The target is an acyltransferase from Bacteroidales, or possibly one domain of it: MDDGSNVTIESNTTINGAEFWITEGMNITIGEDCMFAKNIELRTGDNHAIFQGNKRLNKGGSISIGNHVWIGANAKIMKGVVIPSGSVIGNASLVTKPLEEGNAIYAGTPTKLIKSNIYWYRDKKYRLLDRL

The starting design is a 63-residue minibinder: MEKKKSVTIKLNKDSTPEVTIDGKPLAVVKAYKEDDVDIFDIYVIDDDPDSGITLTIKYDKNN

The predicted pose of the binder on its target:
Amino acid sequence: MDDGSNVTIESNTTINGAEFWITEGMNITIGEDCMFAKNIELRTGDNHAIFQGNKRLNKGGSISIGNHVWIGANAKIMKGVVIPSGSVIGNASLVTKPLEEGNAIYAGTPTKLIKSNIYWYRDKKYRLLDRL
Amino acid sequence: MEKKKSVTIKLNKDSTPEVTIDGKPLAVVKAYKEDDVDIFDIYVIDDDPDSGITLTIKYDKNN
């Protein structure tokens, strides 16, 4: 009706402390079984416009997070970002562009791909193992 | 194996936010304003003290 925004968080996702800034009518979607640590920030826009000549440079964008994504503490996820399923975002990382590869570790400011073909486990019993 | 709640939060420009858990509007939300920004504190409590959802939404409904 009134062109509002939506936040959807699918089953079994846990969020241990996050702040979502939602501007410009954008949406945030978060898949199943994600694990957000604490002090996480998602922003769908920059709150203020930047122009180059007559062209708006920093339009807002919705954020989409797949399934089974682990977001480390103090991470920041910016407008228009897509985080594929199975990703791990390292502590204090800044994600400014859509990520392409799932089941991978990203870290840094801005994030870079660190390791491919990984799987993380929510159950802490796995930290006792060196091999599966 | 327990299926857990999905949460939908609809942020309306002209009414209070609509929060549903598995399609049922039972969640508790604390709402207030700062500098024309709507702020919603959302707590979805689970039996496990290490699980659930703790979230603040800051919604700027002005375009």
């Amino acid at each position: 009706m009134d062109d509002g925004s939506n936040v959807t968080i699918e089953s079994n996702t846990t969020i241990n402390g996050a702040e979502f800034w939602i501007t410009e009518g954008m949406n945030i979607t978060i898949g199943e079984d994600c694990m957000f640590a604490k002090n996480i920030e998602l922003r769908t826009g920059d709150n203020h416009a930047i122009f180059q000549g007559n062209k708006r440079l920093n339009k807002g964008g919705s954020i989409s997070i797949g399934n089974h994504v682990w977001i480390g503490a103090n991470a920041k996820i910016m407008k228009g970002v897509v985080i594929p399923s199975g990703s791990v975002i390292g502590n204090a990382s800044l994600v400014t562009k859509p990520l392409e590869e799932g089941n991978a570790i990203y870290a840094g400011t801005p994030t870079k791909l660190i390791k491919s073909n990984i799987y993380w486990y929510r159950d802490k019993k796995y930290r006792l193992l060196d091999r599966l | 194996m327990e299926k857990k709640k999905s949460v939908t939060i609809k942020l309306n420009k002209d009414s209070t936010p609509e929060v549903t858990i598995d399609g049922k509007p039972l969640a508790v939300v604390k709402a207030y304003k700062e500098d024309d920004v709507d702020i919603f504190d959302i707590y979805v409590i689970d039996d496990d003290p290490d699980s659930g959802i703790t979230l603040t939404i800051k919604y700027d409904k002005n375009n």

The site runs from Asp3 to Gly25 of the target. The binder's strand 1 pairs with target Ser5 to Ile9, and its strand 6 with target Ile15 to Ile22. All structures and binding effects here are computed, not measured.

Target residues are always labelled as such, and all others belong to the binder. Each variant is made from the best design so far, called the parent sequence.

Lys4 hydrogen-bonds to target Ser11 and Asn12, Leu55 rests on target Ala18 and Phe20, and Tyr59 on target Ile22. Should we expect K4R/L55F/Y59H to leave binding intact, or change it?

Prediction: Change it, much for the worse. Arg4 loses the hydrogen bonds, although Phe55 also reaches target Ile9 and His59 stays on target Ile22. A looser loop, extra bulk at 55 or greater polarity at 59 could be responsible.

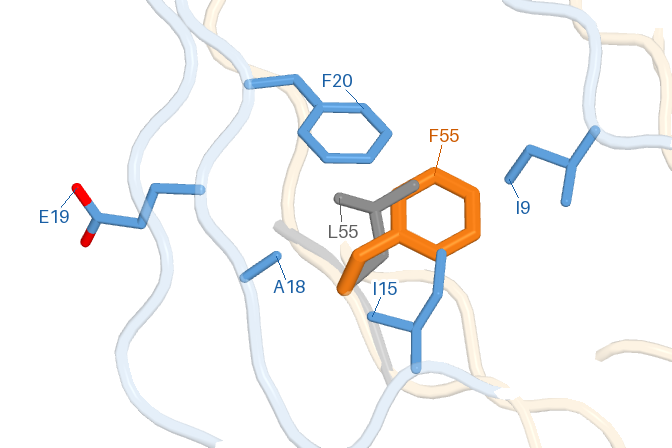
L55F beside target Ile9, Ala18 and Phe20, with the old side chain gray, the new one orange and target residues blue. These views use one predicted model apiece and draw its polar contacts as dashes; the text counts only contacts that most of the models share.

Ser51, in a loop, only grazes target Thr14, while Lys4 bonds to target Ser11 and Asn12. After K4L/S51E, how well does this binder bind?

Prediction: Probably about as well as before. Leu4 makes a backbone hydrogen bond with target Asn12, which may substitute for the old contacts, and Glu51 remains peripheral.

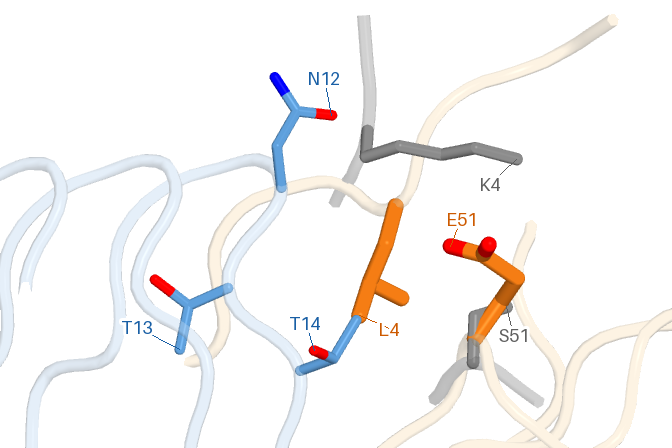
K4L/S51E near target Asn12, Thr13 and Thr14.

Ser6 lies against target Glu10, the binder's Asn12 has no steady partner, and Thr54 pairs with the backbone of target Ile15, Gly17 and Ala18. Should S6P/N12Y/T54N be considered a downgrade?

Prediction: Yes, a downgrade. Pro6 keeps its contact and Tyr12 brushes target Asp2, but Asn54 loses the bond to target Gly17. Asparagine and proline both suit extended pairing poorly, which may contribute.

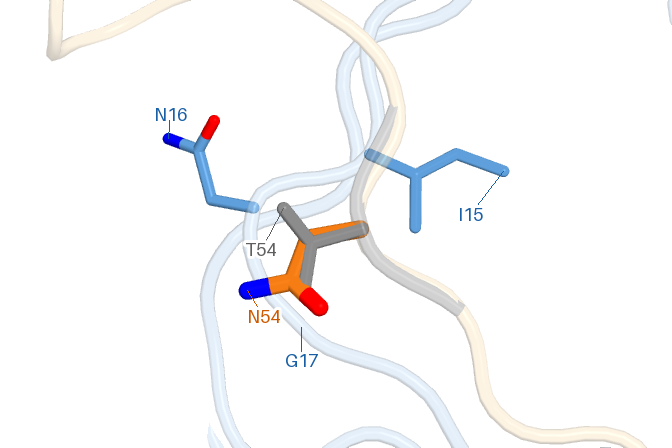
T54N beside target Ile15, Asn16 and Gly17.

Lys13 touches target Asp3, Val37 target Trp21, and Tyr59 target Ile22, while Gly52 pairs with target Ile15. Does K13A/V37I/G52H/Y59N raise, lower or preserve binding?

Prediction: It lowers it sharply. His52 adds a hydrogen bond to target Asn16 and Ile37 keeps its contact, but Ala13 and Asn59 scarcely reach their partners. Losing the ring over hydrophobic target Ile22 is one plausible cost.

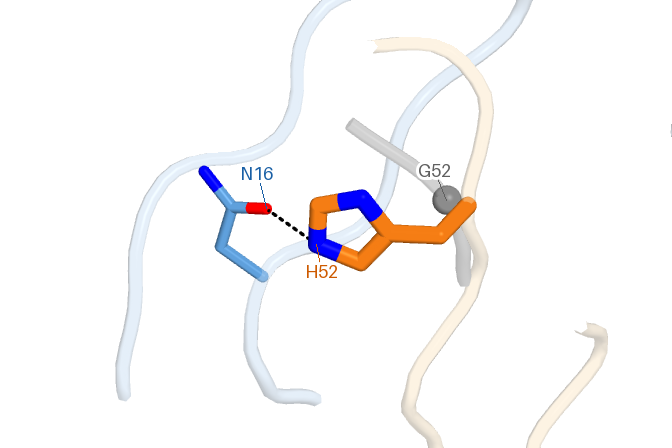
G52H beside target Asn16.

Lys5 skims target Glu10 to Asn12, and Tyr59 covers target Ile22. What happens to binding in the K5R/Y59A variant?

Prediction: It likely goes down. Arg5 is as marginal as the lysine, whereas Ala59 hardly reaches target Ile22 and Asp60 loses its backbone bond to that residue. Ile57 gains contact with target Phe20 and Ile22, apparently without compensating. The tyrosine may help hold the end of strand 6 in place.

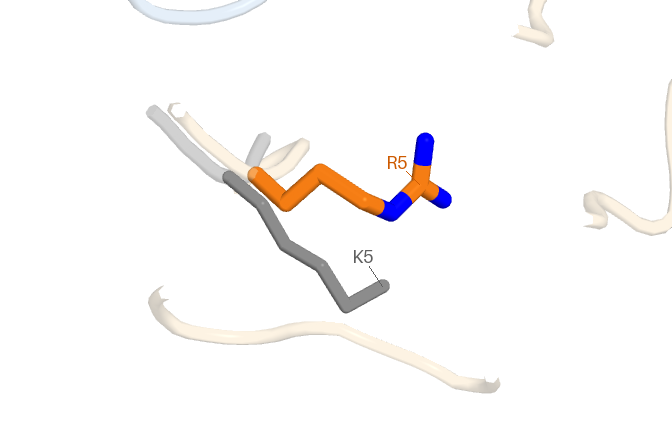
K5R, with no target residue close enough to draw.

In strand 1, Ile9 pairs with target Val7, Lys10 grazes target Ser5 and Asn6, and Leu11 contacts target Ser5 and Ile22. Gly52 pairs with target Ile15. Does the binder bind better with I9L/K10P/L11G/G52N?

Prediction: No, far worse, and it cannot be placed reliably on the target. Proline lacks a backbone NH and glycine is very flexible, so together they may unravel strand 1.

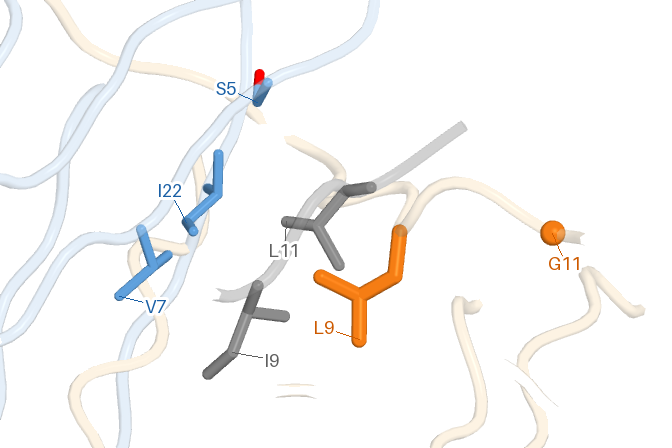
I9L/L11G laid onto the parent's pose, beside target Ser5, Val7 and Ile22.

Met1 and Tyr43 have no steady target contact, Glu2 brushes target Asn12, and Lys4 bonds to target Ser11 and Asn12. Should we expect M1H/E2S/K4L/Y43V to leave binding intact, or change it?

Prediction: Change it, for the better, and this becomes the parent sequence. Leu4 only skims its target neighbours, and the other new residues make no lasting contact, so the contacts do not explain the gain.

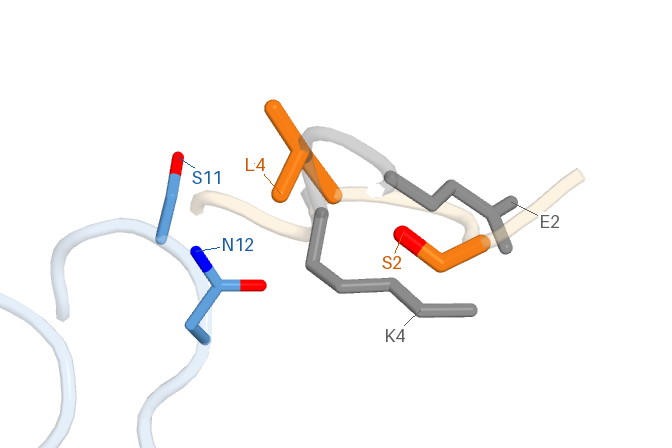
E2S/K4L near target Ser11 and Asn12.

Leu4 now lies near target Ser11 and Asn12, with Ile9 against target Val7, Lys13 against target Asp3 and Tyr59 against target Ile22. After L4F/I9T/K13F/Y59K, how well does this binder bind?

Prediction: Probably much less well, with no dependable bound arrangement. Threonine and lysine bring polar groups to positions facing hydrophobic side chains, a possible cause, though no edit is isolated.

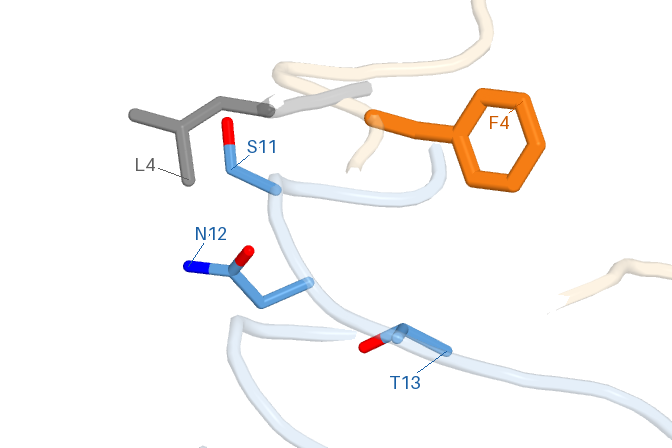
L4F laid onto the parent's pose, beside target Ser11, Asn12 and Thr13.

Ser6 lightly touches target Ile9 to Ser11, Thr20 is off the interface, and Gly52 and Thr54 bond to the backbone around target Ile15. Is S6K/T20Y/G52A/T54V a downgrade from the parent sequence?

Prediction: No, essentially a lateral move, and it is not kept. Lys6 forms a salt bridge with target Glu10, yet the set brings no net gain. Ala52 and Val54 retain the backbone bonds, consistent with valine sharing threonine's strand-friendly branched shape.

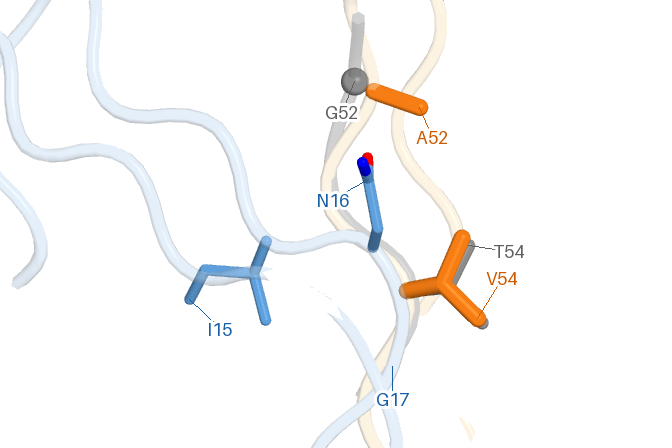
G52A/T54V beside target Ile15, Asn16 and Gly17.

Along strand 6, Ile53 sits on target Ile9 and Ile15, Leu55 on target Ala18 and Phe20, and Ile57 grazes target Val7, Phe20 and Ile22. Ser6 is near target Glu10. Does S6N/I53L/L55E/I57V raise, lower or preserve binding?

Prediction: It lowers it greatly, leaving the binder's position uncertain. The likeliest cause is Glu55, which would have to bury a charge against a hydrophobic surface, though the other edits may add to the loss.

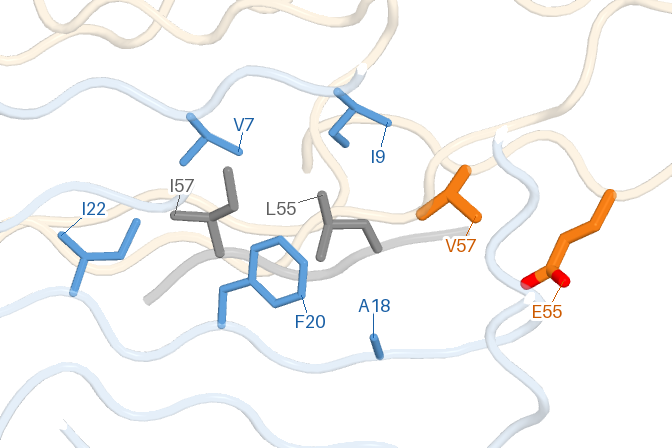
L55E/I57V laid onto the parent's pose, beside target Val7, Ile9, Ala18, Phe20 and Ile22.

Lys58 lies across target Glu19 and Trp21, forming a salt bridge with the former. Leu11 contacts target Ser5 and Ile22, while Leu4 and Ile57 make only glancing contacts. What happens to binding in the L4M/L11I/I57H/K58Y variant?

Prediction: It likely falls steeply, and no trustworthy complex emerges. A polar histidine may fit badly among target Val7, Phe20 and Ile22, but the effects of these edits cannot be separated.

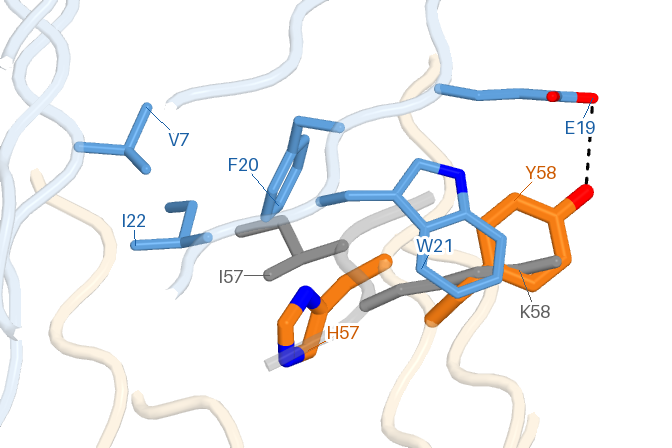
I57H/K58Y with target Val7 and target Glu19 to Ile22.

Lys5 skims target Ile9 to Ser11, Thr8 skims target Val7 and Thr8, and Lys58 engages target Glu19 and Trp21. Does the binder bind better with K5P/T8E/K58F?

Prediction: No, worse. Phe58 keeps the packing and backbone bonds without the salt bridge, and Pro5 and Glu8 touch only lightly. Removing two lysines while adding a glutamate may be unfavorable at this acidic site, or proline may constrain the loop.

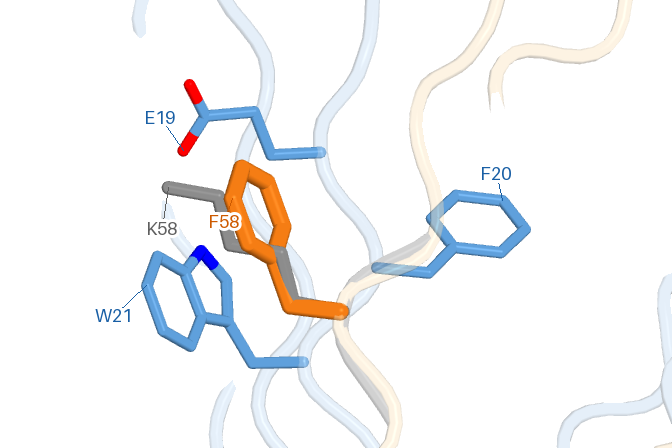
K58F beside target Glu19, Phe20 and Trp21.

Pro17 and Pro25, in strands 2 and 3, have no steady target contact, while Lys58 still engages target Glu19 and Trp21. Should we expect P17A/P25L/K58F to leave binding intact, or change it?

Prediction: Change it, for the better, giving a new parent sequence. Phe58 sits as in the previous variant, and some packing elsewhere is lost, so the contacts offer no explanation. Removing prolines may steady the binder's own strands. Since K58F accompanies both a loss and a gain, its own effect is unresolved.

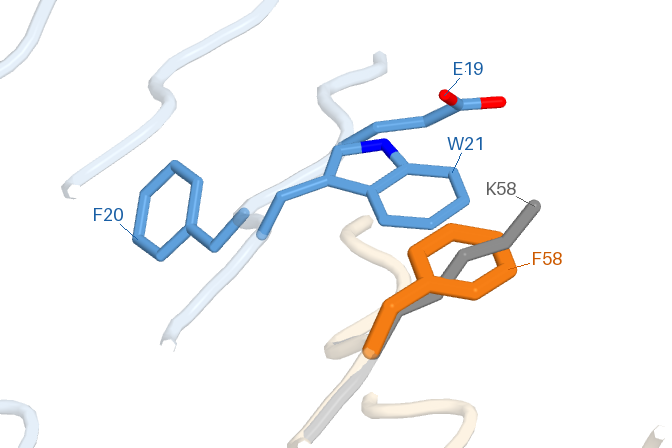
K58F with target Glu19, Phe20 and Trp21.

In this parent sequence, Ser6 rests against target Glu10 and Gly52 pairs with target Ile15. After S6K/G52A, how well does this binder bind?

Prediction: Probably better than before, and both edits are carried forward. Lys6 adds a salt bridge to target Glu10, while Ala52 keeps the backbone bond and may stiffen the strand. The same pair brings no gain alongside T20Y/T54V in the earlier parent sequence, so the benefit seems to depend on context.

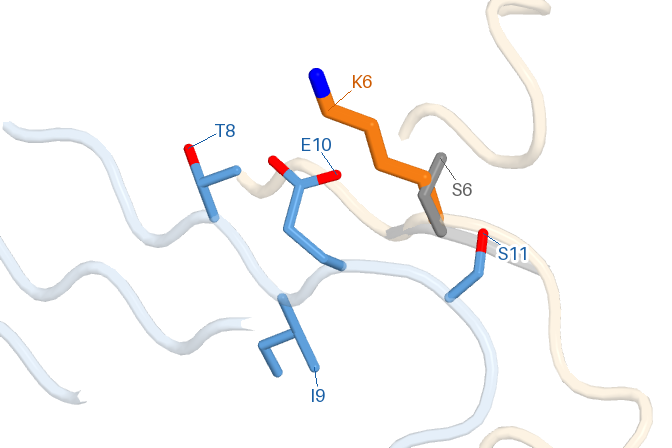
S6K beside target Thr8 to Ser11.

His1 has no steady partner, Lys6 bridges to target Glu10, Ala52 pairs with target Ile15, and Phe58 lies on target Glu19 and Trp21. Should H1M/K6S/A52G/F58K be considered a downgrade?

Prediction: Yes, a downgrade. These reversions restore the salt bridge to target Glu19 and remove the one to target Glu10. Undoing S6K/G52A plausibly accounts for the loss, with Lys58 unable to make up for it.

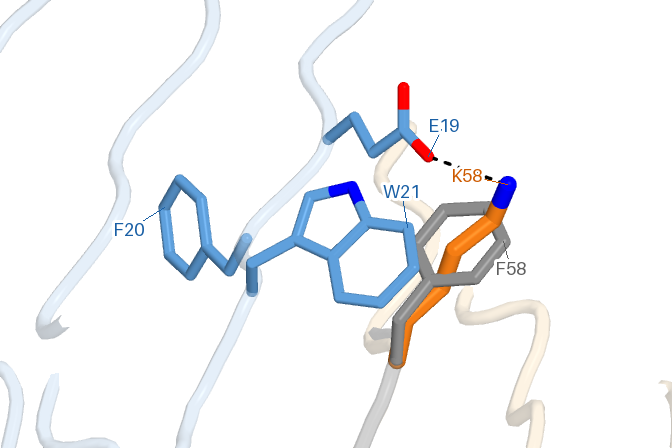
F58K beside target Glu19, Phe20 and Trp21.

Leu4 now pairs with the backbone of target Asn12, and Lys10 brushes target Ser5 and Asn6. Does L4K/K10I raise, lower or preserve binding?

Prediction: It lowers it. Lys4 bonds to target Ser11 instead, and Ser2 slips off target Asn12, while Ile10 remains marginal. Leucine may position this loop better, although K10I could also contribute.

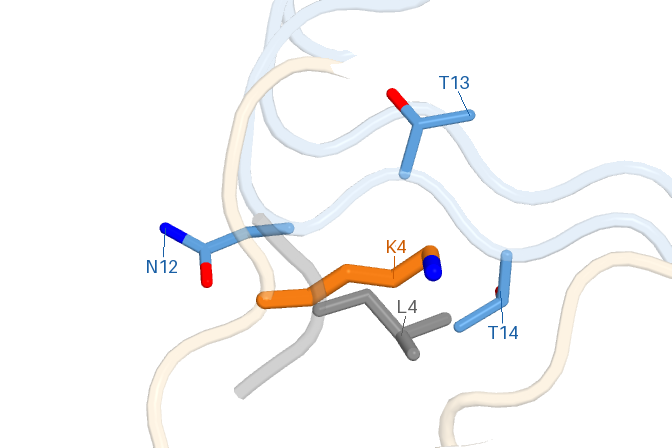
L4K near target Asn12, Thr13 and Thr14.

The binder's Thr8 grazes target Val7 and Thr8, Ser51 grazes target Thr14, and Thr54 pairs with target Ile15, Gly17 and Ala18. What happens to binding in the T8E/S51E/T54V variant?

Prediction: It likely stays put, and the parent sequence is unchanged. Both glutamates remain at the fringe, where water can probably surround their charges, and Val54 again preserves the backbone bonds.

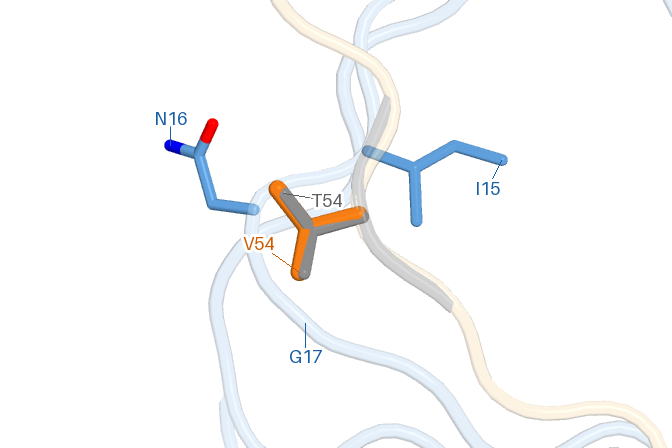
T54V beside target Ile15, Asn16 and Gly17.

Lys3 is near target Asn12, Lys6 bridges to target Glu10, Ile53 sits on target Ile9 and Ile15, and Thr54 pairs with target Ile15, Gly17 and Ala18. Does the binder bind better with K3L/K6I/I53W/T54H?

Prediction: No, much worse. Leu3 takes over Leu4's bond to target Asn12, and Ile6 cannot form the salt bridge. Trp53 additionally reaches target Thr14, but backbone bonds vanish between Ala52 and target Ile15 and between His54 and target Gly17. The bulky rings may pry the strands apart.

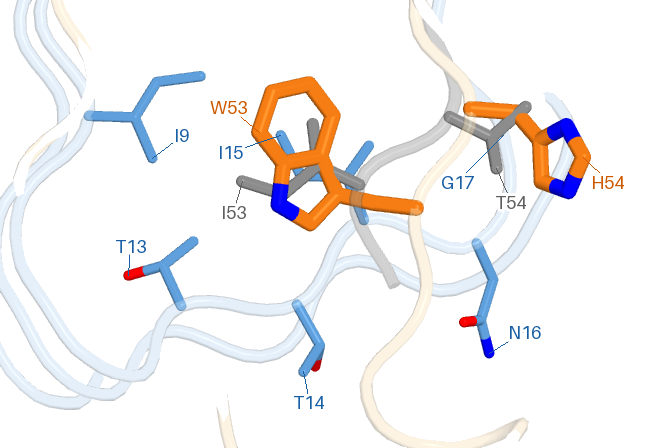
I53W/T54H with target Ile9 and target Thr13 to Gly17.

Ser51 brushes target Thr14, Ile53 covers target Ile9 and Ile15, and Phe58 lies on target Glu19 and Trp21. Should we expect S51I/I53D/F58M to leave binding intact, or change it?

Prediction: Change it, greatly for the worse. Met58 keeps the old contacts, and Ile51 has no steady partner. Asp53 hydrogen-bonds to the backbone of target Ile15 but gives up the hydrophobic packing, and Ala52 loses its backbone bond. A charge at this nonpolar position is the likely problem.

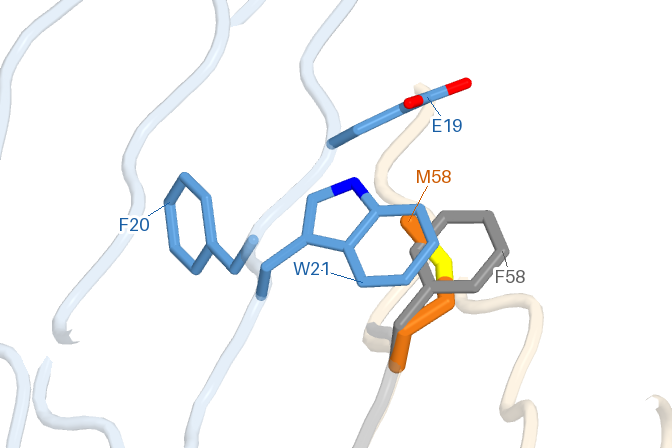
F58M beside target Glu19, Phe20 and Trp21.

The best design carries M1H/E2S/K4L/S6K/P17A/P25L/Y43V/G52A/K58F. Its interface is modelled with confidence, and it is predicted to bind far better than the start: HSKLKKVTIKLNKDSTAEVTIDGKLLAVVKAYKEDDVDIFDIVVIDDDPDSAITLTIFYDKNN

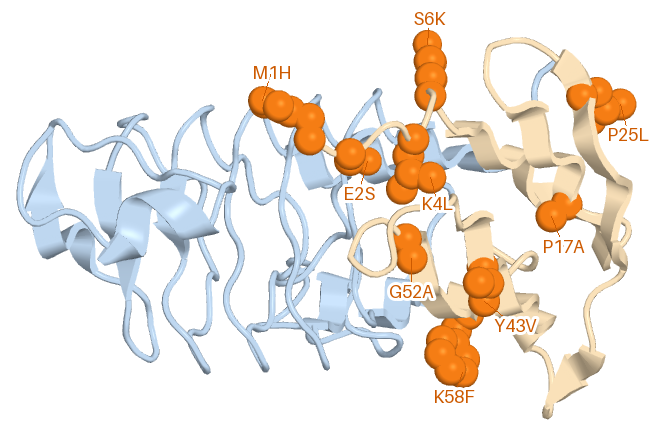
The final complex, with the target pale blue, the binder pale orange and side chains that differ from the start as orange spheres.

The predictions favor a binder that pairs with two stretches of target backbone: Val7, Ile9 and Leu11 along target Ser5 to Ile9, and positions 52, 54, 56, 58 and 60 along target Ile15 to Ile22. Between them, the target's hydrophobic surface appears to want Ile53, Leu55, a nonpolar residue at 57 and Tyr59. Position 54 accepts branched threonine or valine, and position 58 can lay either phenylalanine or lysine across target Glu19 and Trp21.

Lys6 opposite target Glu10, Ala52, Leu4 near target Asn12 and the removal of prolines at 17 and 25 are also favored, though each only in combination with other edits. Peripheral positions 8 and 51 can tolerate glutamate. The predictions argue against charges or bulky rings at 53 and 55, small or more polar replacements for Tyr59, and proline or glycine within strand 1.